Our target is a flavodoxin-like domain-containing protein from Actinomycetes: MSGNVSAEKELQALVVYESMFGCTEQVARAVAEGLRIEGVAVTLTDVRDAAPADESEFDLLVVGAPTHAFSLSRPSTRADAVRQGAEPEVATTGVREWLAAMGAASGAPDRLAAVFDTRVTKVRRLPKAAGTRAAHVLTRHGYDLVSRPTPFLVEDLKGPLVTGELHHAVTWGRVVALAARQRLHPTPAPVR

Our starting binder is a nanobody, numbered sequentially along its chain: QVQLQESGGGLVQPGGSLRLSCAASGDIFNIGTMGWYRQAPGHQRELVAVKARGRYKEYTESVKGRFTISRDNARKMVYLQMNSLKPEDTAVYYCNAQSVLLSGLKLETYDYWGQGTQVTVSS

The two are predicted to dock like this:
Amino acid sequence: MSGNVSAEKELQALVVYESMFGCTEQVARAVAEGLRIEGVAVTLTDVRDAAPADESEFDLLVVGAPTHAFSLSRPSTRADAVRQGAEPEVATTGVREWLAAMGAASGAPDRLAAVFDTRVTKVRRLPKAAGTRAAHVLTRHGYDLVSRPTPFLVEDLKGPLVTGELHHAVTWGRVVALAARQRLHPTPAPVR
Amino acid sequence: QVQLQESGGGLVQPGGSLRLSCAASGDIFNIGTMGWYRQAPGHQRELVAVKARGRYKEYTESVKGRFTISRDNARKMVYLQMNSLKPEDTAVYYCNAQSVLLSGLKLETYDYWGQGTQVTVSS
């Protein structure tokens, strides 16, 4: 009897983002739209307002952050962003701190993840970035990454996004949803 | 491309134990699940156990409580600890890895198989 209806059960995603000047937030909203197009229930939250991951219920965690000095932001790089016109509240916390808190309460649940970062076009080929750092932390906590860390390009520090990147982000959200479903409901390998 | 090599099969008495190992090489990032299937003469290949990168795992009913699947992502290994073996467990055991490739909006899955390792349970 095929009584397993997990494919009909609404997949739940938590999208947590950090944004200094709005570009990463725009990408996160586009990713959420892509997930919703594929029928995923999405909670989208700024990292400043996010409950700890250990206290949240989701099947899929999507984390997005701007790349600062080859990595996730630090207090000093967030302070620099405020000096350049970002809202003072962005300096209070970031994805780095949010991810670090995952080990304090309990081990991360056996859950799926995807990560993205934003970066300026002149450093598009950066081998280490916020996304690669976030992916590393999530993997250490037992998350199953459903895709490689994915960059989205901005023209300059304060934006705008490179033309076409919002469409790319919507498409990426759809792909992540499909990959997540396959991971949750693996199709048995065909018999000969 | 992903290549899989099994080891650890052999002849064992009923009630005995064996540990199967499978080493994966190649581009393993896209590998979501790894697992073990078995095929006895005259039967179709059947799932034994499957393990995701995280905690998710599943067993066929007939092996629950006797077999344990585990996965070492750093060493690119999957294992099957088989305890309390029965004659009905006699089969060729195959390692499987399922890759999920993302190409735009198209999601394609591919199954990779090892060559198999014989497990024989008899007195």
């Amino acid at each position: 009897m095929s009584g397993n209806v997990s494919a009909e059960k609404e997949l739940q995603a938590l999208v947590v983002y950090e944004s200094m000047f709005g570009c990463t937030e725009q990408v996160a909203r586009a990713v959420a739209e892509g997930l919703r197009i594929e029928g995923v229930a999405v909670t989208l939250t700024d990292v400043r307002d996010a409950a700890p991951a250990d206290e949240s219920e989701f099947d899929l965690l999507v984390v997005g952050a701007p790349t600062h000095a080859f990595s996730l932001s630090r207090p000093s790089t967030r302070a620099d962003a405020v000096r350049q016109g970002a809202e003072p509240e962005v300096a209070t916390t970031g994805v780095r701190e949010w991810l670090a808190a995952m080990g304090a309460a309990s081990g991360a649940p056996d859950r799926l993840a995807a990560v993205f970062d934003t970066r300026v076009t002149k450093v598009r080929r950066l081998p280490k970035a916020a996304g690669t750092r976030a992916a590393h932390v999530l993997t250490r906590h037992g998350y199953d990454l459903v895709s490689r860390p994915t960059p989205f390009l901005v023209e300059d520090l304060k934006g705008p996004l490179v033309t076409g990147e919002l469409h790319h982000a919507v498409t990426w959200g759809r792909v992540v949803a499909l990959a997540a479903r396959q991971r949750l409901h693996p199709t048995p390998a065909p018999v000969r | 491309q992903v290549q899989l090599q099994e080891s650890g099969g052999g002849l064992v008495q009923p009630g005995g134990s064996l540990r199967l190992s499978c080493a994966a090489s190649g581009d393993i990032f896209n590998i979501g699940t790894m697992g073990w299937y078995r095929q006895a003469p005259g039967h179709q290949r059947e799932l034994v156990a499957v393990k995701a990168r995280g905690r998710y795992k599943e067993y066929t009913e007939s092996v629950k409580g006797r077999f344990t699947i585990s996965r070492d992502n750093a060493r690119k290994m999957v294992y099957l600890q088989m305890n309390s073996l029965k004659p009905e467990d006699t089969a060729v055991y195959y390692c499987n890895a399922q890759s999920v490739l993302l190409s735009g909006l198209k999601l394609e899955t591919y199954d990779y198989w090892g060559q198999g390792t014989q497990v024989t349970v008899s007195s």

The site lies toward the target's C-terminus. It takes in a helical stretch from His168 to Leu184, the proline-rich tail that follows, and loops around Asp110 and from Asp144 to Arg148. Every structure and binding outcome we will see is a computational prediction, and nothing has been measured.

## Isoleucine at 105

We begin in CDR3 with p.Leu105Ile, and predicted binding is reduced. The binder's leucine rests against the target's helical Thr171, whereas the mutant cannot be placed with confidence. Isoleucine is just as hydrophobic but branches closer to the backbone, so shape may matter here.

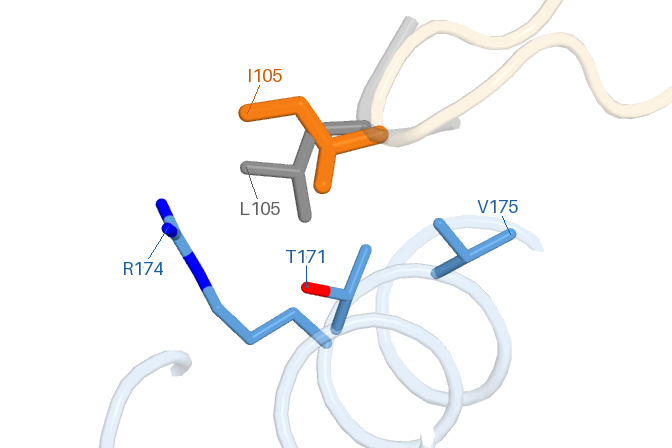
The p.Leu105Ile replacement beside Thr171, Arg174 and Val175, with the old side chain gray, the new one orange and target residues blue. Here and below, any dashes link polar atoms that lie close in one sampled model; the text goes by what most predictions agree on, which may be fewer bonds.

## Isoleucine at 107

With p.Leu107Ile, predicted binding is essentially unchanged. This CDR3 leucine lies against the target's Leu178 and Ala179, and isoleucine keeps only Leu178. The patch seems to tolerate a similar hydrophobic side chain, but we keep the starting design.

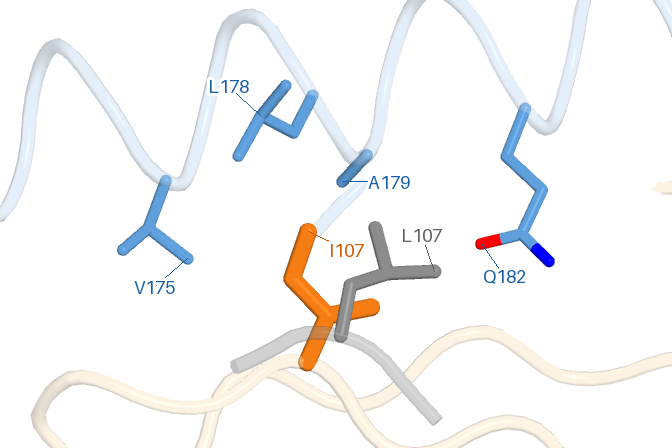
The p.Leu107Ile replacement near the target's Val175, Leu178, Ala179 and Gln182.

## Glycine at 105

The replacement p.Leu105Gly is expected to reduce affinity. Glycine removes the side chain that met the target's Thr171, and no reliable binding mode emerges. Taken with the isoleucine result, this suggests that leucine's particular shape and reach are useful.

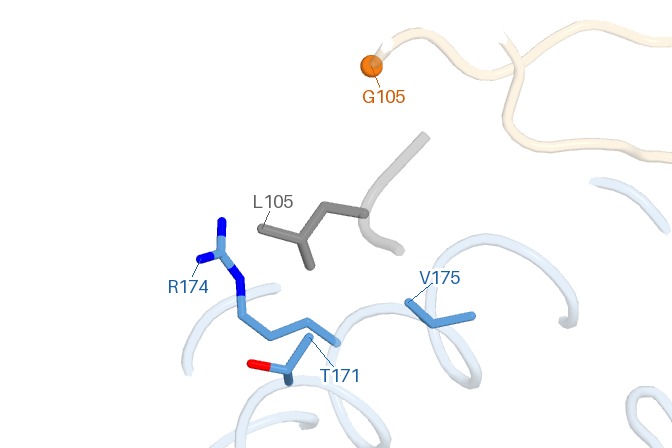
The p.Leu105Gly mutant laid onto the earlier design's pose, near the target's Thr171, Arg174 and Val175.

## Tryptophan at 32

Moving to CDR1, p.Gly32Trp reduces predicted binding. The glycine only grazes the target's Arg183, and with tryptophan the binder's placement becomes uncertain. There may be too little room for the ring, or the loop may need glycine's flexibility.

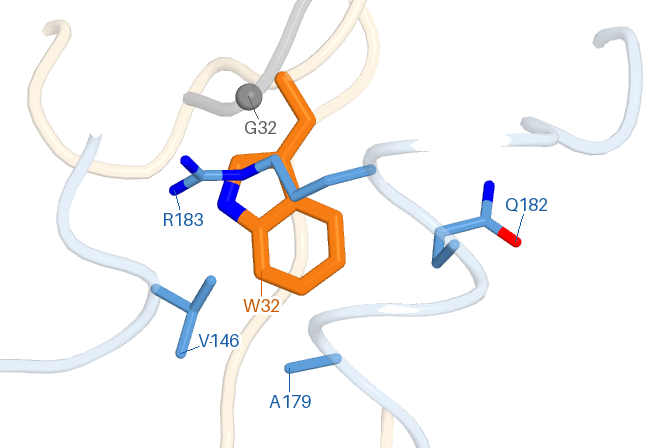
The p.Gly32Trp replacement near the target's Val146, Ala179, Gln182 and Arg183.

## Alanine at 33

Next door we have p.Thr33Ala, and predicted binding is greatly improved. Both side chains touch the target's Pro186, so look at the surroundings. The binder's Ala52 now meets Pro186 too, Tyr56 reaches His185, and the Val100 backbone hydrogen-bonds to Arg183.

In exchange, the binder's Asp27 gives up its salt bridge to Arg148, and Phe29 leaves Ser147. The smaller residue probably lets the binder settle closer to the tail. This becomes the best design so far, and we build on it.

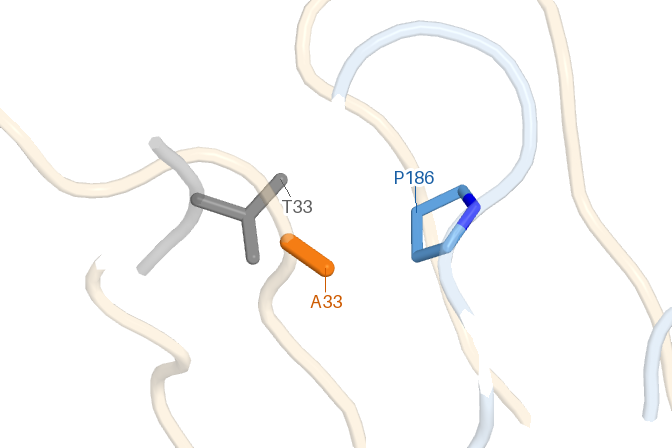
The p.Thr33Ala replacement beside the target's Pro186.

## Valine at 54

In CDR2, p.Gly54Val is expected to reduce affinity sharply. Valine presses on the target's Pro109 and Asp110, which glycine only brushes. The binder's Asp27 and Phe29 recover their old contacts, but Val100 loses its hydrogen bond to Arg183, and Leu105 leaves His168 and Trp172. A local gain appears to shift the whole binder unfavorably.

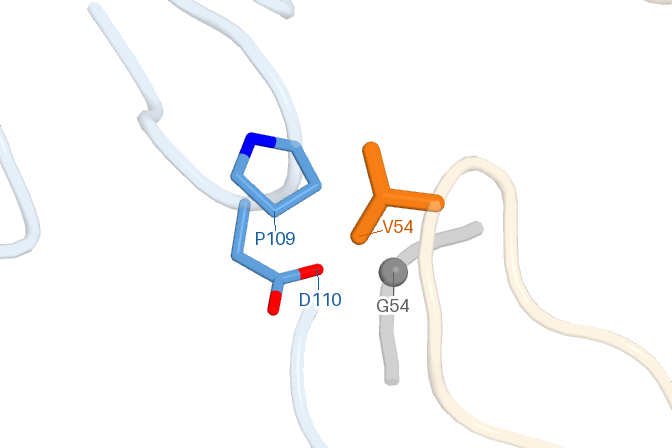
The p.Gly54Val replacement beside the target's Pro109 and Asp110.

## Proline at 107

For p.Leu107Pro, predicted binding is strongly reduced. Where leucine covered the target's Leu178 and Ala179, we now get no dependable pose. Unlike the tolerated isoleucine, proline has little reach and constrains the backbone, and either could disturb CDR3.

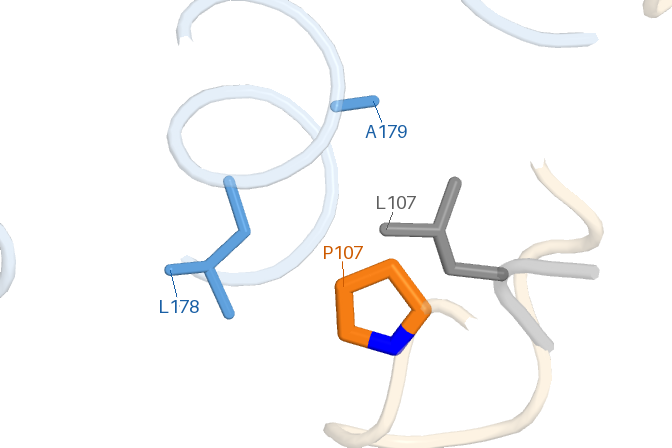
The p.Leu107Pro replacement beside the target's Leu178 and Ala179.

## Leucine at 56, serine at 59

The CDR2 pair p.Tyr56Leu/p.Tyr59Ser greatly reduces predicted binding. Tyr56 spans the target's His185 and Pro186, while leucine holds only His185. Position 59 goes from skimming the target's Met1 to having no stable contact. Aromatic rings pack well against proline, so that loss is a plausible cause, though we cannot separate the replacements.

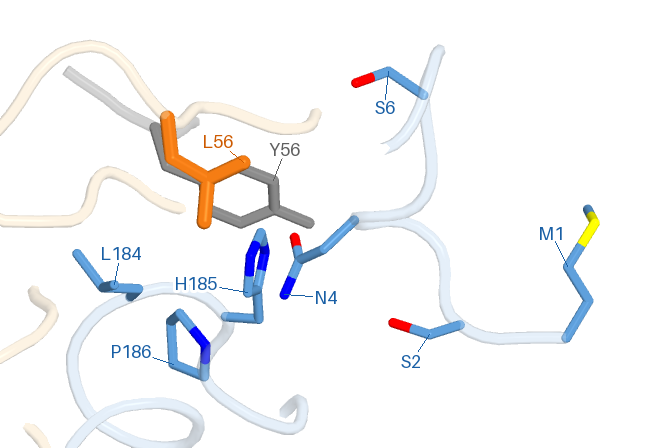
The p.Tyr56Leu replacement near the target's Leu184, His185, Pro186 and N-terminal residues.

## Histidine at 33

What about p.Ala33His? Predicted binding is reduced by a wide margin. Histidine still touches the target's Pro186, but the binder's Ala52 loses that proline, and Gln98 loses its hydrogen bond to the Thr187 backbone. With alanine ahead of both threonine and histidine, we can infer that bulk here holds the tail away.

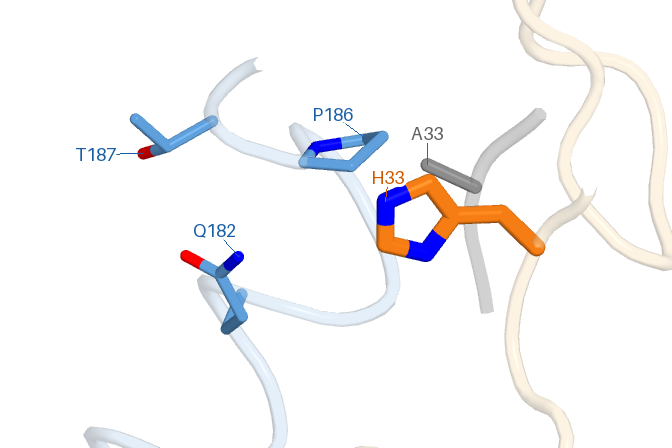
The p.Ala33His replacement near the target's Gln182, Pro186 and Thr187.

## Aspartate at 30, lysine at 54

The mutant p.Asn30Asp/p.Gly54Lys leaves predicted binding about the same. In CDR1, Asp30 stays at the fringe, near the target's Arg148 and Arg183. Lys54 reaches the acidic Asp110 and Asp144 and hydrogen-bonds to the backbones of Gly107 and Gly142.

Elsewhere, the binder's Asp27 and Phe29 regain contacts, while Val100 loses its bond to Arg183 and Leu102 leaves Ser147 and Val176. Gains and losses seem to cancel, and neither replacement is kept.

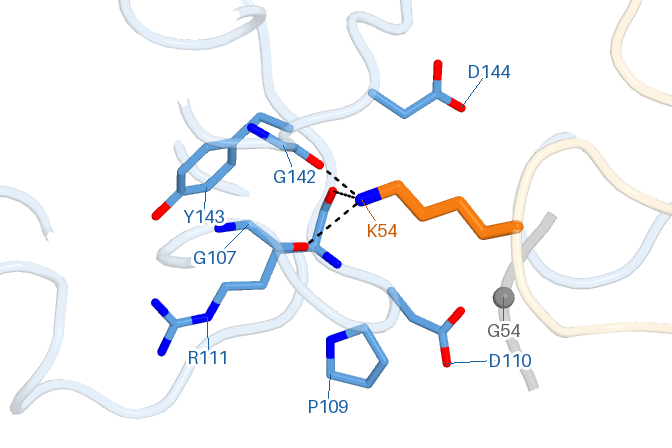
The p.Gly54Lys replacement among the target's Gly107, Asp110, Gly142 and Asp144.

## Serine at 54

On its own, p.Gly54Ser is expected to reduce affinity. Serine makes firmer contact with the target's Asp110 than glycine does, so the contacts don't explain the result. Perhaps the loop prefers glycine's freedom, a cost that new interactions could have offset in the lysine mutant.

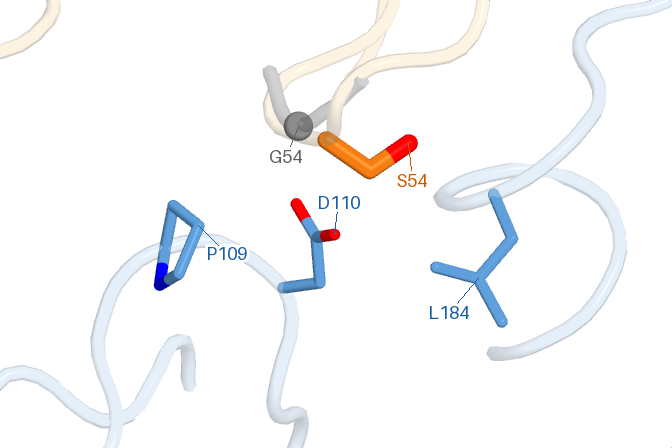
The p.Gly54Ser replacement near the target's Pro109, Asp110 and Leu184.

## Arginine at 56

Under p.Tyr56Arg, predicted binding is heavily reduced. The ring that lay across the target's His185 and Pro186 is gone, and the model cannot settle on a pose. A flexible, charged side chain seems a poor substitute, and the leucine mutant is also consistent with a preference for tyrosine.

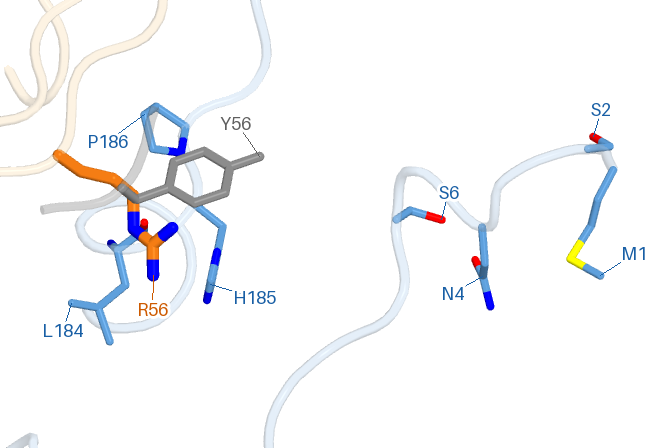
The p.Tyr56Arg replacement near the target's Leu184, His185, Pro186 and N-terminal residues.

## Glutamine at 50, glutamate at 98

Now take p.Val50Gln/p.Gln98Glu, for which predicted binding is roughly unchanged. In CDR2, Gln50 sits against the target's Pro186 more fully than valine did. In CDR3, Glu98 hydrogen-bonds to Gln182 but lacks glutamine's bond to the Thr187 backbone. This looks like an even trade, and we don't carry it forward.

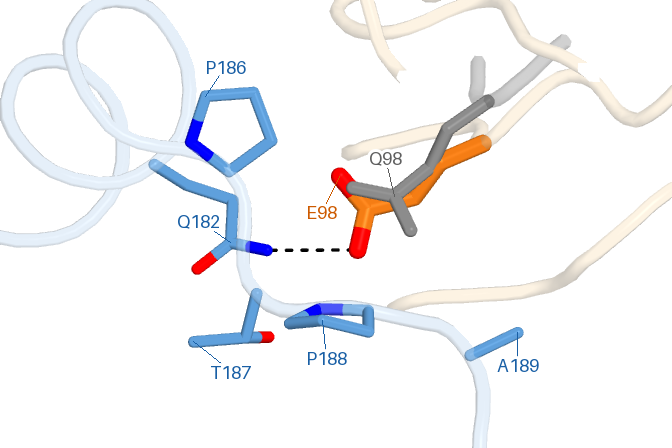
The p.Gln98Glu replacement near the target's Gln182 and the tail from Pro186 to Ala189.

## Aspartate at 103

The CDR3 replacement p.Ser103Asp is expected to enhance affinity. Serine hardly reaches the target's Arg148, whereas aspartate lies against it and forms a salt bridge. That likely explains the gain, since it gives the arginine an acidic partner again after the binder's Asp27 let go. With Ala33 and Asp103, this is now the best design so far.

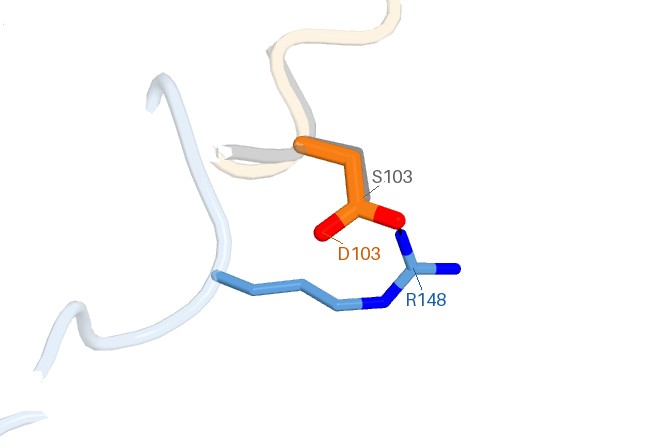
The p.Ser103Asp replacement beside the target's Arg148.

## Valine at 54, alongside Asp103

On this new background we return to p.Gly54Val, and predicted binding is reduced, though less severely than before. Valine again leans on the target's Pro109 and Asp110. That extra contact doesn't explain the drop, but a preference for glycine's flexibility would fit.

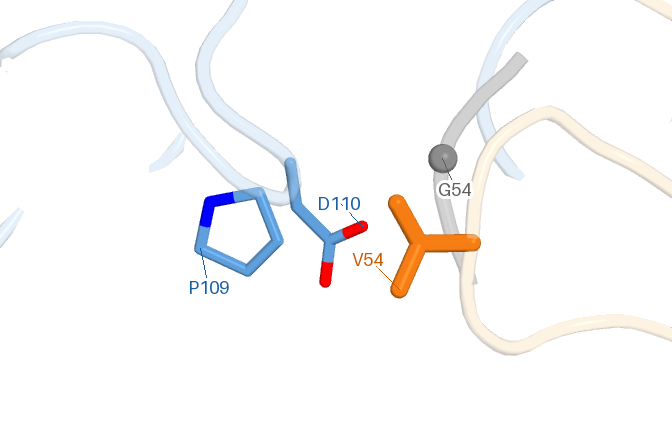
The p.Gly54Val replacement next to the target's Pro109 and Asp110.

## Glutamate at 100, valine at 102

With p.Val100Glu/p.Leu102Val, both in CDR3, predicted binding is improved. Glu100 keeps valine's contact with the target's Gln182 and its backbone bond to Arg183, and adds a salt bridge to that arginine. The shorter Val102 gives up Ala179 but stays on Ser147, Val175 and Val176, and its backbone now hydrogen-bonds to those of Val146 and Arg148.

The binder's Leu101 also comes against Ser147 and Arg148, while Gln98 loses a bond to Gln182 and Asp111 leaves Ala189. Charge pairing and a closer backbone fit may both contribute, but neither replacement is tested alone. We keep both.

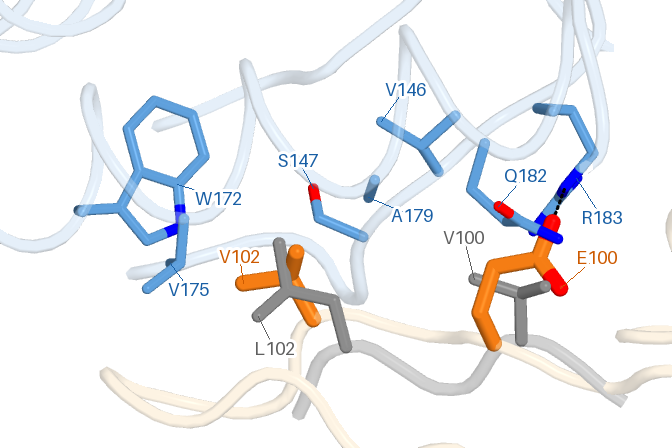
The p.Val100Glu/p.Leu102Val replacements near the target's Val146, Ser147, Val175, Gln182 and Arg183.

## What this target wants

Our best design overall carries p.Thr33Ala/p.Val100Glu/p.Leu102Val/p.Ser103Asp. Its interface is confidently modelled, and its predicted binding is greatly improved over the start.

Here is its sequence: QVQLQESGGGLVQPGGSLRLSCAASGDIFNIGAMGWYRQAPGHQRELVAVKARGRYKEYTESVKGRFTISRDNARKMVYLQMNSLKPEDTAVYYCNAQSELVDGLKLETYDYWGQGTQVTVSS

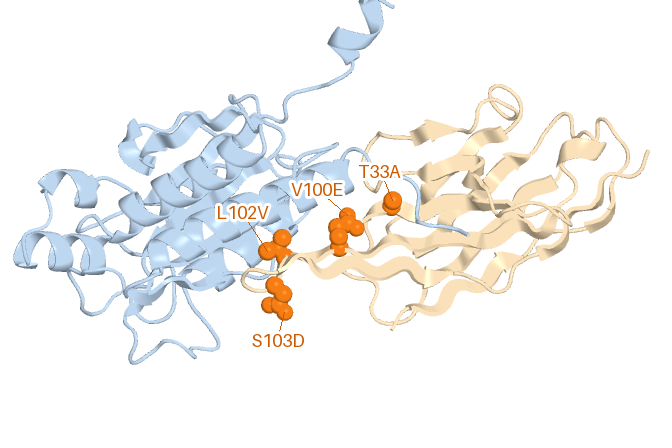
The final complex, with the target pale blue, the binder pale orange and side chains that differ from the start as orange spheres.

So what do the predictions favor? Around the target's Pro186, they favor a small residue at binder position 33 and tyrosine at 56. The rest of the tail runs along the binder's Gln98 and framework residues, including Tyr37 and Trp113.

In CDR3, they favor acid facing arginine: aspartate at 103 for the target's Arg148, and glutamate at 100 for Arg183, the latter together with valine at 102. Along the helix, they favor leucine at 105 and leucine or isoleucine at 107. The binder's Arg53 and Arg55 form salt bridges with Asp144 and Asp110, though neither is varied here.

They argue against bulk at 32 or 33, valine or serine in place of Gly54, isoleucine or glycine at 105, proline at 107, and giving up the aromatic ring at 56.